# Reading substitutions in a nanobody against Rof

The nanobody covers a patch of β-strands and neighbouring loops on Rof, a transcriptional antiterminator from Pseudomonadota. This surface mixes nonpolar side chains, charged groups and backbone available for hydrogen bonding.

Target sequence: MSDYVPITCVDHDRLELAVLKRRKLYLRLRDGDGWTELDVLPLDVYTQAGAEWLRVITDGGREITLRLDSILEFREI

Starting nanobody: QVQLQESGGGLVQAGGSLRLSCTTSGFTSSIRLVSWFRQAPGEEREFVGAINVSANLIDYADSVKGRFTISRDNAKNTFYLQMNSLKTEDTAVYYCAASQKKLLYIETEEDFPYWGQGTQVTVSS

Numbering runs sequentially along each chain and follows no antibody scheme. All structures and binding outcomes here are predictions, with no measurements behind them.

At the start, the binder's CDR2 loop pairs its backbone with target Thr65 and Arg67, while CDR1 reaches target Asp31 and CDR3 meets target Leu38 and Arg62. Each design is built from, and compared with, the working design, meaning the best so far.

## Design 1

If we introduce A55V and E107R, should we expect the binder to improve?

Result: Yes, improvement is expected. Binder Val55 keeps the backbone hydrogen bond to target Ser70 and adds contact with Leu29 and Asp31. In CDR3, Arg107 still touches target Arg62 but replaces a salt bridge with neighbouring positive charges. Elsewhere, binder Thr69 gains a hydrogen bond to target Gln48, and binder Ile51 leaves target Met1. The gains may outweigh the repulsion, though neither substitution is tested alone. Both carry forward.

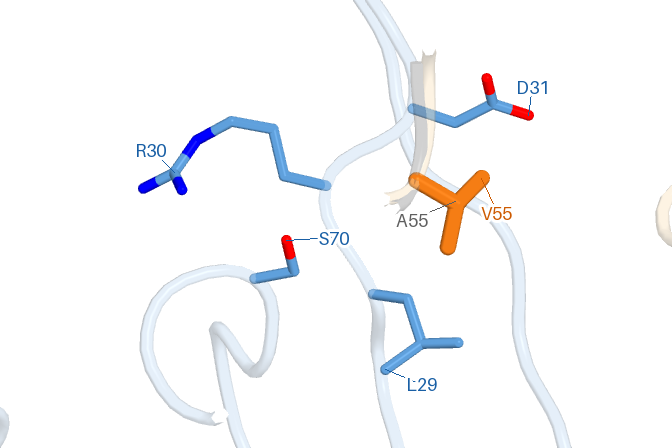
A55V, with the old side chain gray, the new one orange, and target Leu29, Asp31 and Ser70 blue. In every panel, a dashed line is a polar contact in that particular model; the text goes by what most predictions agree on, which may be fewer bonds.

## Design 2

Do V55M and I58Y strengthen the binder's hold on the target?

Result: No, predicted binding gets much weaker. Both CDR2 positions keep their contacts, and Met55 also reaches target Thr36. However, the hydrogen bonds from binder Asn56 to target Ser70 and binder Thr69 to target Gln48 disappear, perhaps because the larger side chains shift the fit.

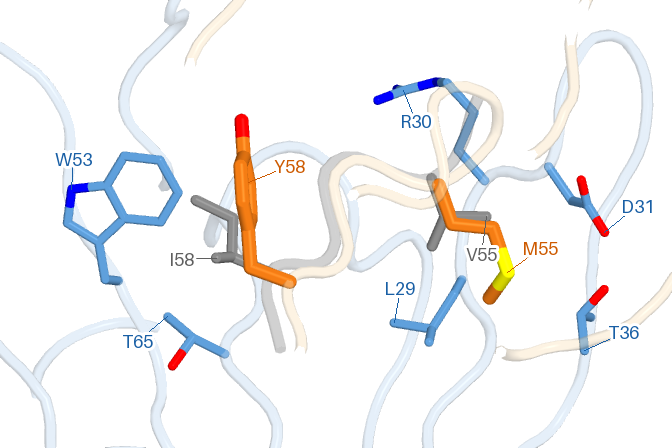
V55M and I58Y with target Leu29, Asp31, Thr36, Trp53 and Thr65.

## Design 3

Which direction does binding move with S54T and Y105N?

Result: Sharply downward, in the prediction. In the working design, Ser54 shares a backbone hydrogen bond with target Gly32, and Tyr105 rests against target Arg62. The variant cannot be placed reliably, but threonine's branch may strain CDR2, and asparagine lacks tyrosine's broad ring.

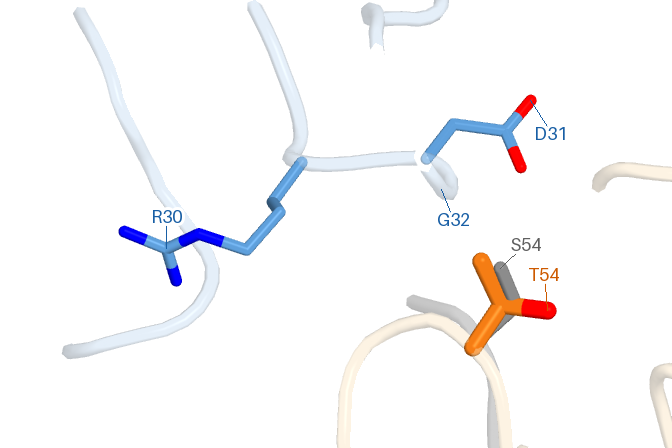
S54T with target Arg30, Asp31 and Gly32.

## Design 4

Should we expect a better binder from I58H and Y105Q?

Result: No, expect a large decline. Binder Ile58 lies against target Trp53, and binder Tyr105 against target Arg62. Both replacements are more polar and may cover these side chains poorly, although their new contacts are uncertain.

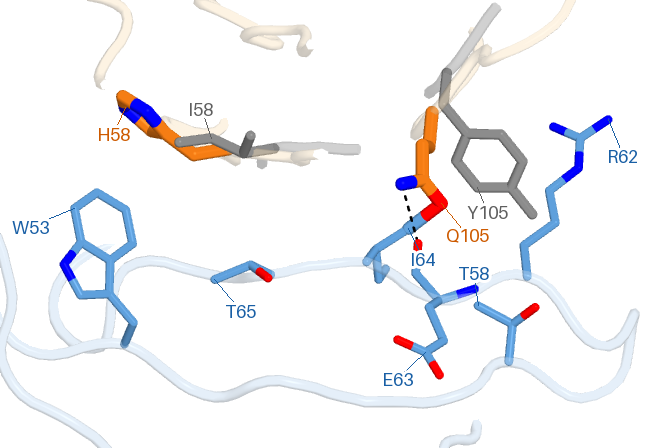
I58H and Y105Q with target Trp53, Arg62, Ile64 and Thr65.

## Design 5

Do R32Y and V55W tighten the binder's grip?

Result: No, modelled binding is far weaker, and no dependable arrangement emerges. Tyrosine lacks the charge that lets CDR1's Arg32 form a salt bridge with target Asp31. Tryptophan may also be too bulky for valine's place beside target Leu29.

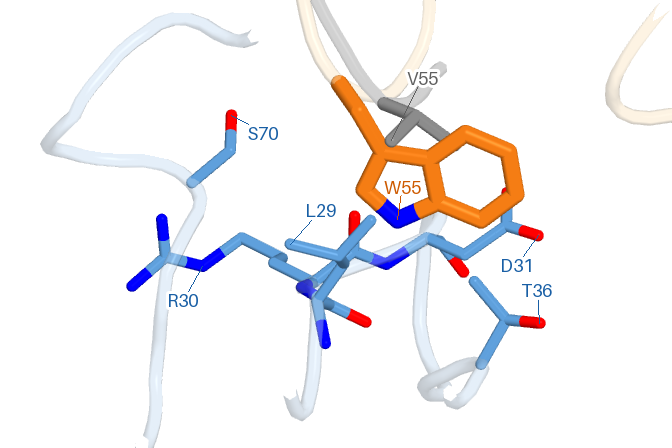
V55W laid onto the earlier design's pose, with target Leu29, Asp31, Thr36 and Ser70.

## Design 6

Which way does binding go with S54M and Y105I?

Result: Steeply downward, as computed. Methionine lengthens the binder side chain near target Gly32, while isoleucine removes the ring beside target Arg62. The new geometry is unresolved, so a poor fit at either site remains possible.

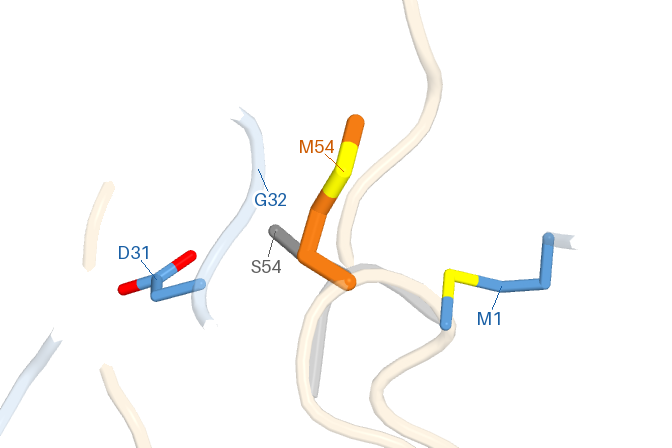
S54M with target Met1, Asp31 and Gly32.

## Design 7

If we introduce S54K alone, should the binder improve?

Result: No, expect a decline. Binder Lys54 makes the same backbone hydrogen bond with target Gly32 as serine does, and gains no salt bridge to nearby Asp31. The contacts do not explain the drop.

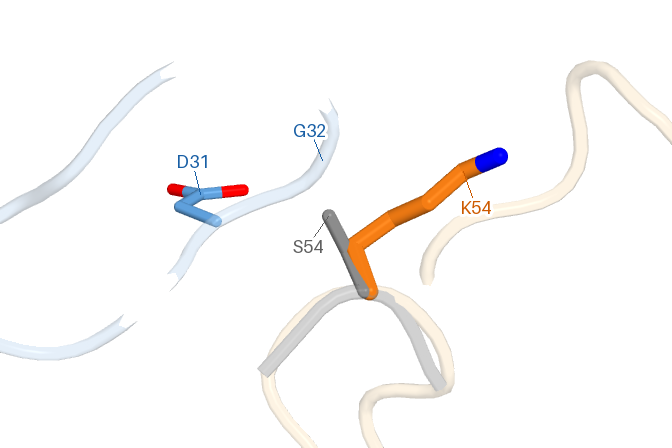
S54K with target Asp31 and Gly32.

## Design 8

Do L57V and I58P strengthen binding?

Result: No, it is predicted to weaken greatly, leaving the binder's position in doubt. Binder Leu57 covers target Ile64 and Leu66, and binder Ile58 pairs its backbone with target Thr65. Valine has less reach than leucine, and proline, with its restricted backbone and missing amide hydrogen, may disrupt the pairing.

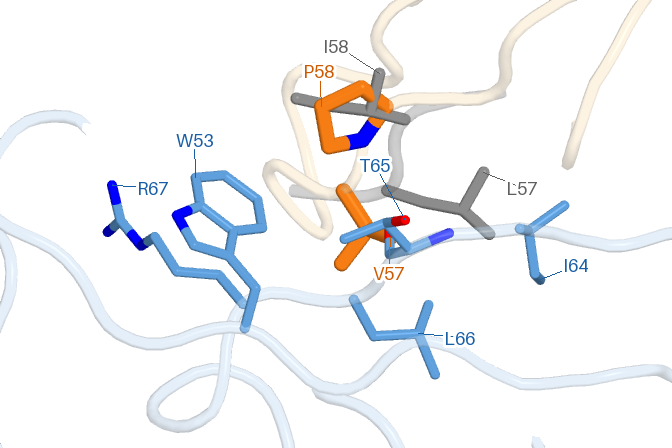
L57V and I58P laid onto the earlier design's pose, with target Trp53, Ile64, Thr65 and Leu66.

## Design 9

Where do R32K and I58Y take binding?

Result: Far downward, by prediction, with no trustworthy complex to inspect. Lysine keeps the binder's positive charge but may not match arginine's geometry at target Asp31. Tyrosine may crowd target Trp53, which would also fit design 2, though neither design isolates it.

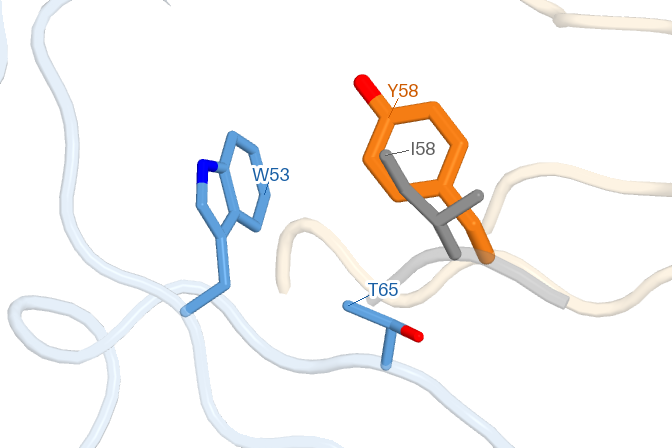
I58Y with target Trp53 and Thr65.

## Design 10

With D59T and Y105F, should we expect improvement?

Result: No, expect a steep decline. Binder Asp59 forms a salt bridge with target Arg62 and touches Ile64. Threonine removes that charge, while phenylalanine keeps the ring of binder Tyr105 without its hydroxyl. Losing the bridge is a plausible cause, but paired substitutions and an uncertain structure leave this open.

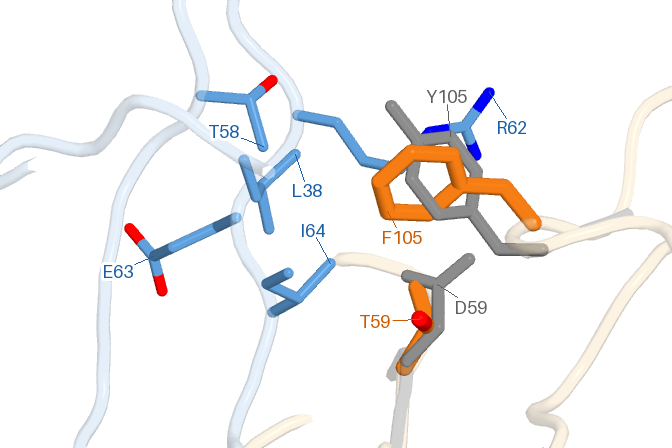
D59T and Y105F with target Leu38, Arg62 and Ile64.

## Design 11

Do I58M and Y105A give the binder a firmer hold?

Result: No, the computed hold is much weaker. Flexible methionine replaces the branched side chain against target Trp53, and alanine removes most of the surface that meets target Arg62. Either could loosen the packing, although the variant's contacts cannot be read with confidence.

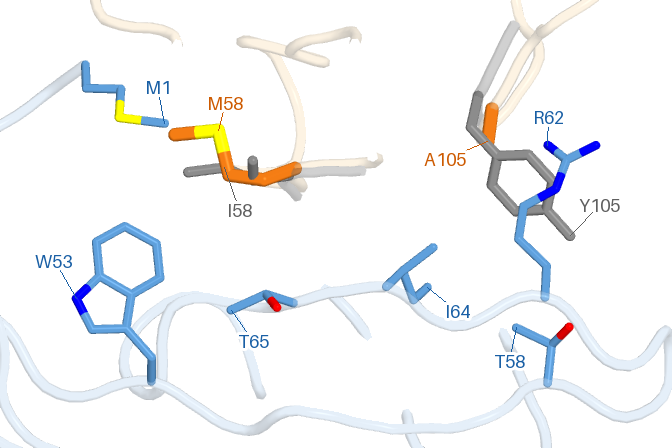
I58M and Y105A with target Trp53, Arg62, Ile64 and Thr65.

## Design 12

In which direction does L104I move binding?

Result: Strongly downward in the model, which finds no convincing placement. Leu104 in the binder's CDR3 sits against target Leu38. Isoleucine is equally large and nonpolar but branches nearer the backbone, suggesting that shape matters for this contact or for the loop's conformation.

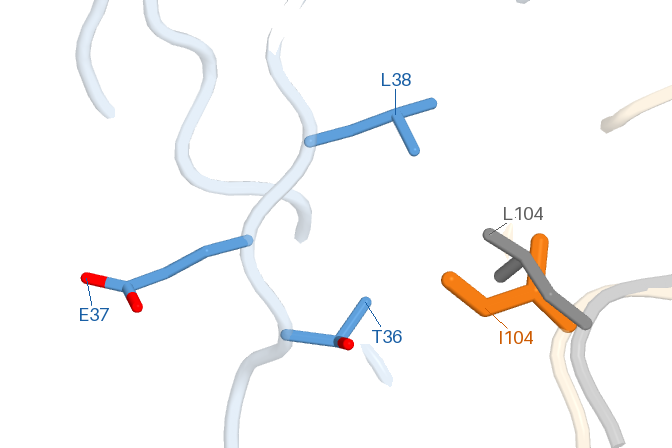
L104I with target Thr36, Glu37 and Leu38.

## Design 13

If we make V55Y and N56Q, should the binder get better?

Result: No, expect a major decline. Binder Asn56 pairs its backbone with target Arg67 and hydrogen bonds to Ser70. Glutamine's extra carbon could misplace the amide, and tyrosine could overfill valine's space by target Leu29. The structure is too uncertain to separate these ideas.

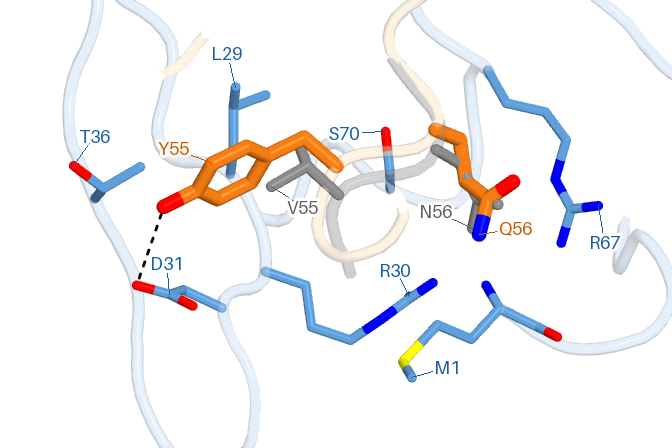
V55Y and N56Q with target Leu29, Asp31, Arg67 and Ser70.

## Design 14

Does L57S strengthen the attachment?

Result: No, predicted binding becomes far weaker. Binder Ser57 still touches target Leu66 but loses leucine's contact with Ile64. Binder Val55 also leaves target Leu29, and the hydrogen bonds to target Gly32 and Gln48 vanish. Leucine thus appears to be a nonpolar anchor that helps seat other residues.

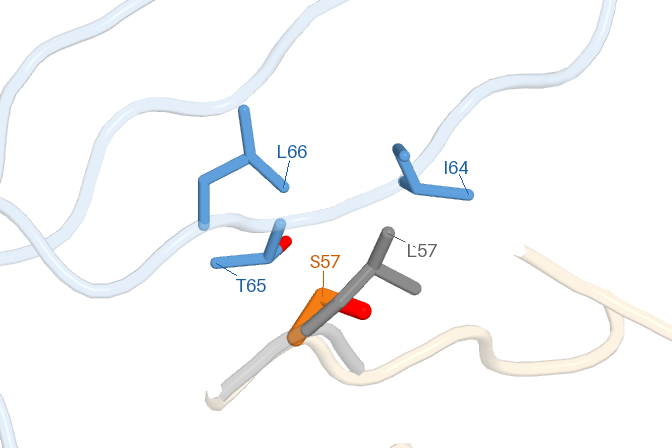
L57S with target Ile64, Thr65 and Leu66.

## Design 15

How does binding shift with R32H and L57V?

Result: Sharply downward, as modelled, with no clear binding geometry. Histidine is shorter than arginine and mostly neutral, so the bridge to target Asp31 is probably lost. Valine may also fail to span target Ile64 and Leu66 as leucine does.

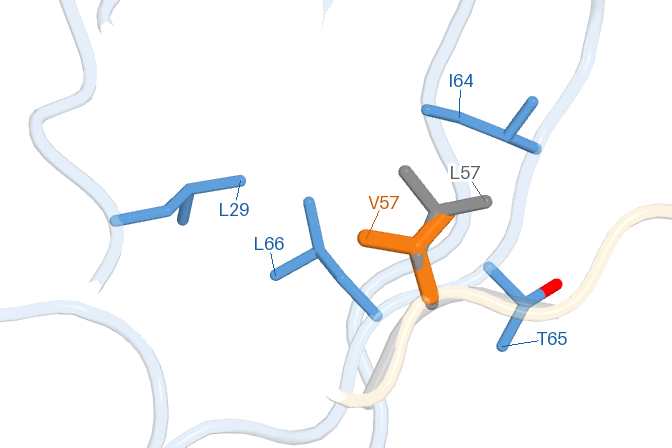
L57V with target Leu29, Ile64 and Leu66.

## Design 16

Should we expect V55Q and L57Q to improve the binder?

Result: No, expect a large drop. Binder Val55 and Leu57 together cover target Leu29, Ile64 and Leu66. Where the glutamines settle is unclear, but burying their amides on this nonpolar patch would probably cost hydrogen bonds to water with little in return.

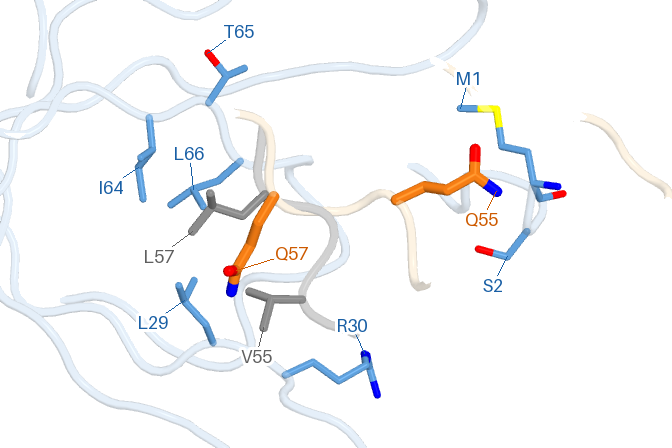
V55Q and L57Q with target Leu29, Ile64 and Leu66.

## Design 17

Does I58L strengthen how the binder holds onto the target?

Result: Yes, it strengthens predicted binding. Like isoleucine, binder Leu58 lies against target Trp53 and pairs its backbone with Thr65. These unchanged contacts do not explain the gain, though leucine's branching may fit the ring better. I58L joins the working design.

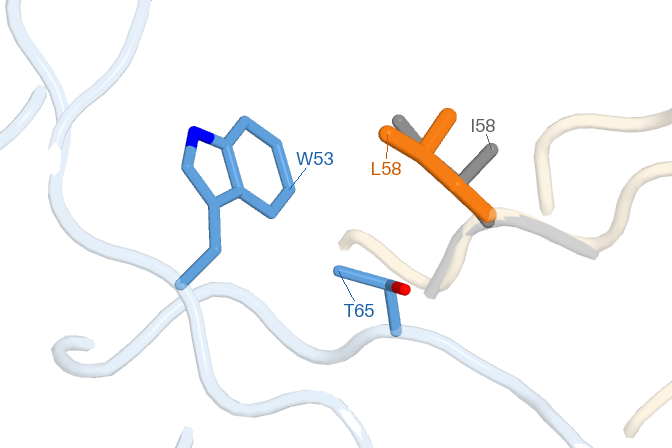
I58L with target Trp53 and Thr65.

## Design 18

Which direction does binding move with S54K and V55A?

Result: Upward, in the prediction. Binder Lys54 keeps the Asp31 contact and Gly32 backbone bond that serine now makes with the target, and adds packing against Gly32. Binder Ala55 gives up target Asp31 but retains Leu29 and Ser70, while binder Leu104 gains target Thr36.

S54K alone fares worse in design 7, so a smaller neighbour may make room for lysine. However, V55A could help by itself, and binder Leu58 is now present too. Both substitutions carry forward.

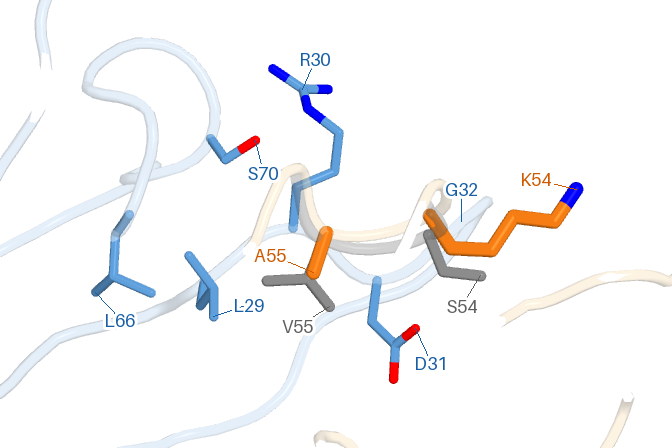
S54K and V55A with target Leu29, Asp31, Gly32 and Ser70.

## Design 19

If we introduce A55V and N56G, should we expect improvement?

Result: No, expect a severe decline, with the complex poorly defined. Glycine removes the side chain beside target Arg67 and Ser70 and may loosen the backbone pairing there. Valine also restores the binder's Lys54 and Val55 combination from design 7, so either substitution could contribute.

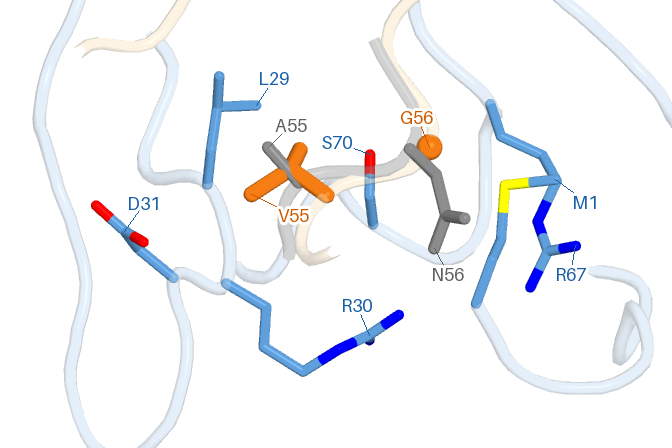
A55V and N56G with target Leu29, Asp31, Arg67 and Ser70.

## What this target wants from a binder

Design 18 is the best overall, with a confidently modelled interface and far better predicted binding than the start. It carries S54K, I58L and E107R, with position 55 back at alanine.

Final nanobody: QVQLQESGGGLVQAGGSLRLSCTTSGFTSSIRLVSWFRQAPGEEREFVGAINVKANLLDYADSVKGRFTISRDNAKNTFYLQMNSLKTEDTAVYYCAASQKKLLYIRTEEDFPYWGQGTQVTVSS

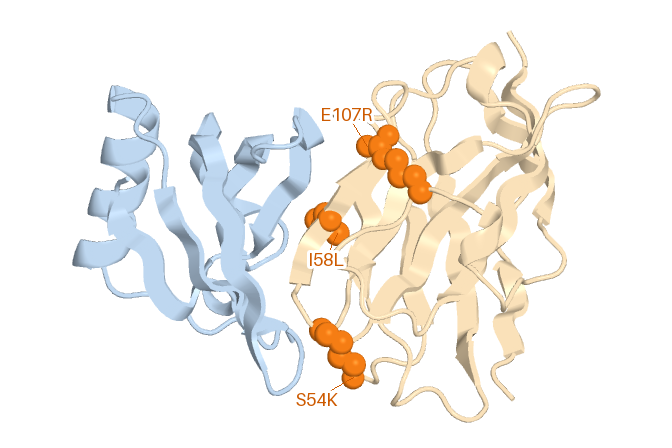
The final complex, with the target pale blue, the binder pale orange and the side chains of S54K, I58L and E107R as orange spheres.

The predictions favor a CDR2 whose backbone bonds to target Gly32, Thr65 and Arg67. Along it, they favor Leu57 over target Ile64 and Leu66, Leu58 against target Trp53, and Asn56 beside target Ser70. Binder position 55 does best small and nonpolar, and Lys54 is favored only in the company of Ala55 and Leu58.

Around this core, the favored designs keep salt bridges from binder Arg32, Asp59 and Lys65 to target Asp31, Arg62 and Glu63, respectively. They also keep binder Leu104 on target Leu38 and binder Tyr105 on target Arg62. Binder Arg107 is tolerated near a like charge, but its own contribution is unknown.

The predictions most directly disfavor serine at binder position 57 and isoleucine at 104. Evidence from paired substitutions, which is less specific, also argues against large side chains at 55, rings at 58, and replacing the binder's Arg32, Asn56, Asp59 or Tyr105.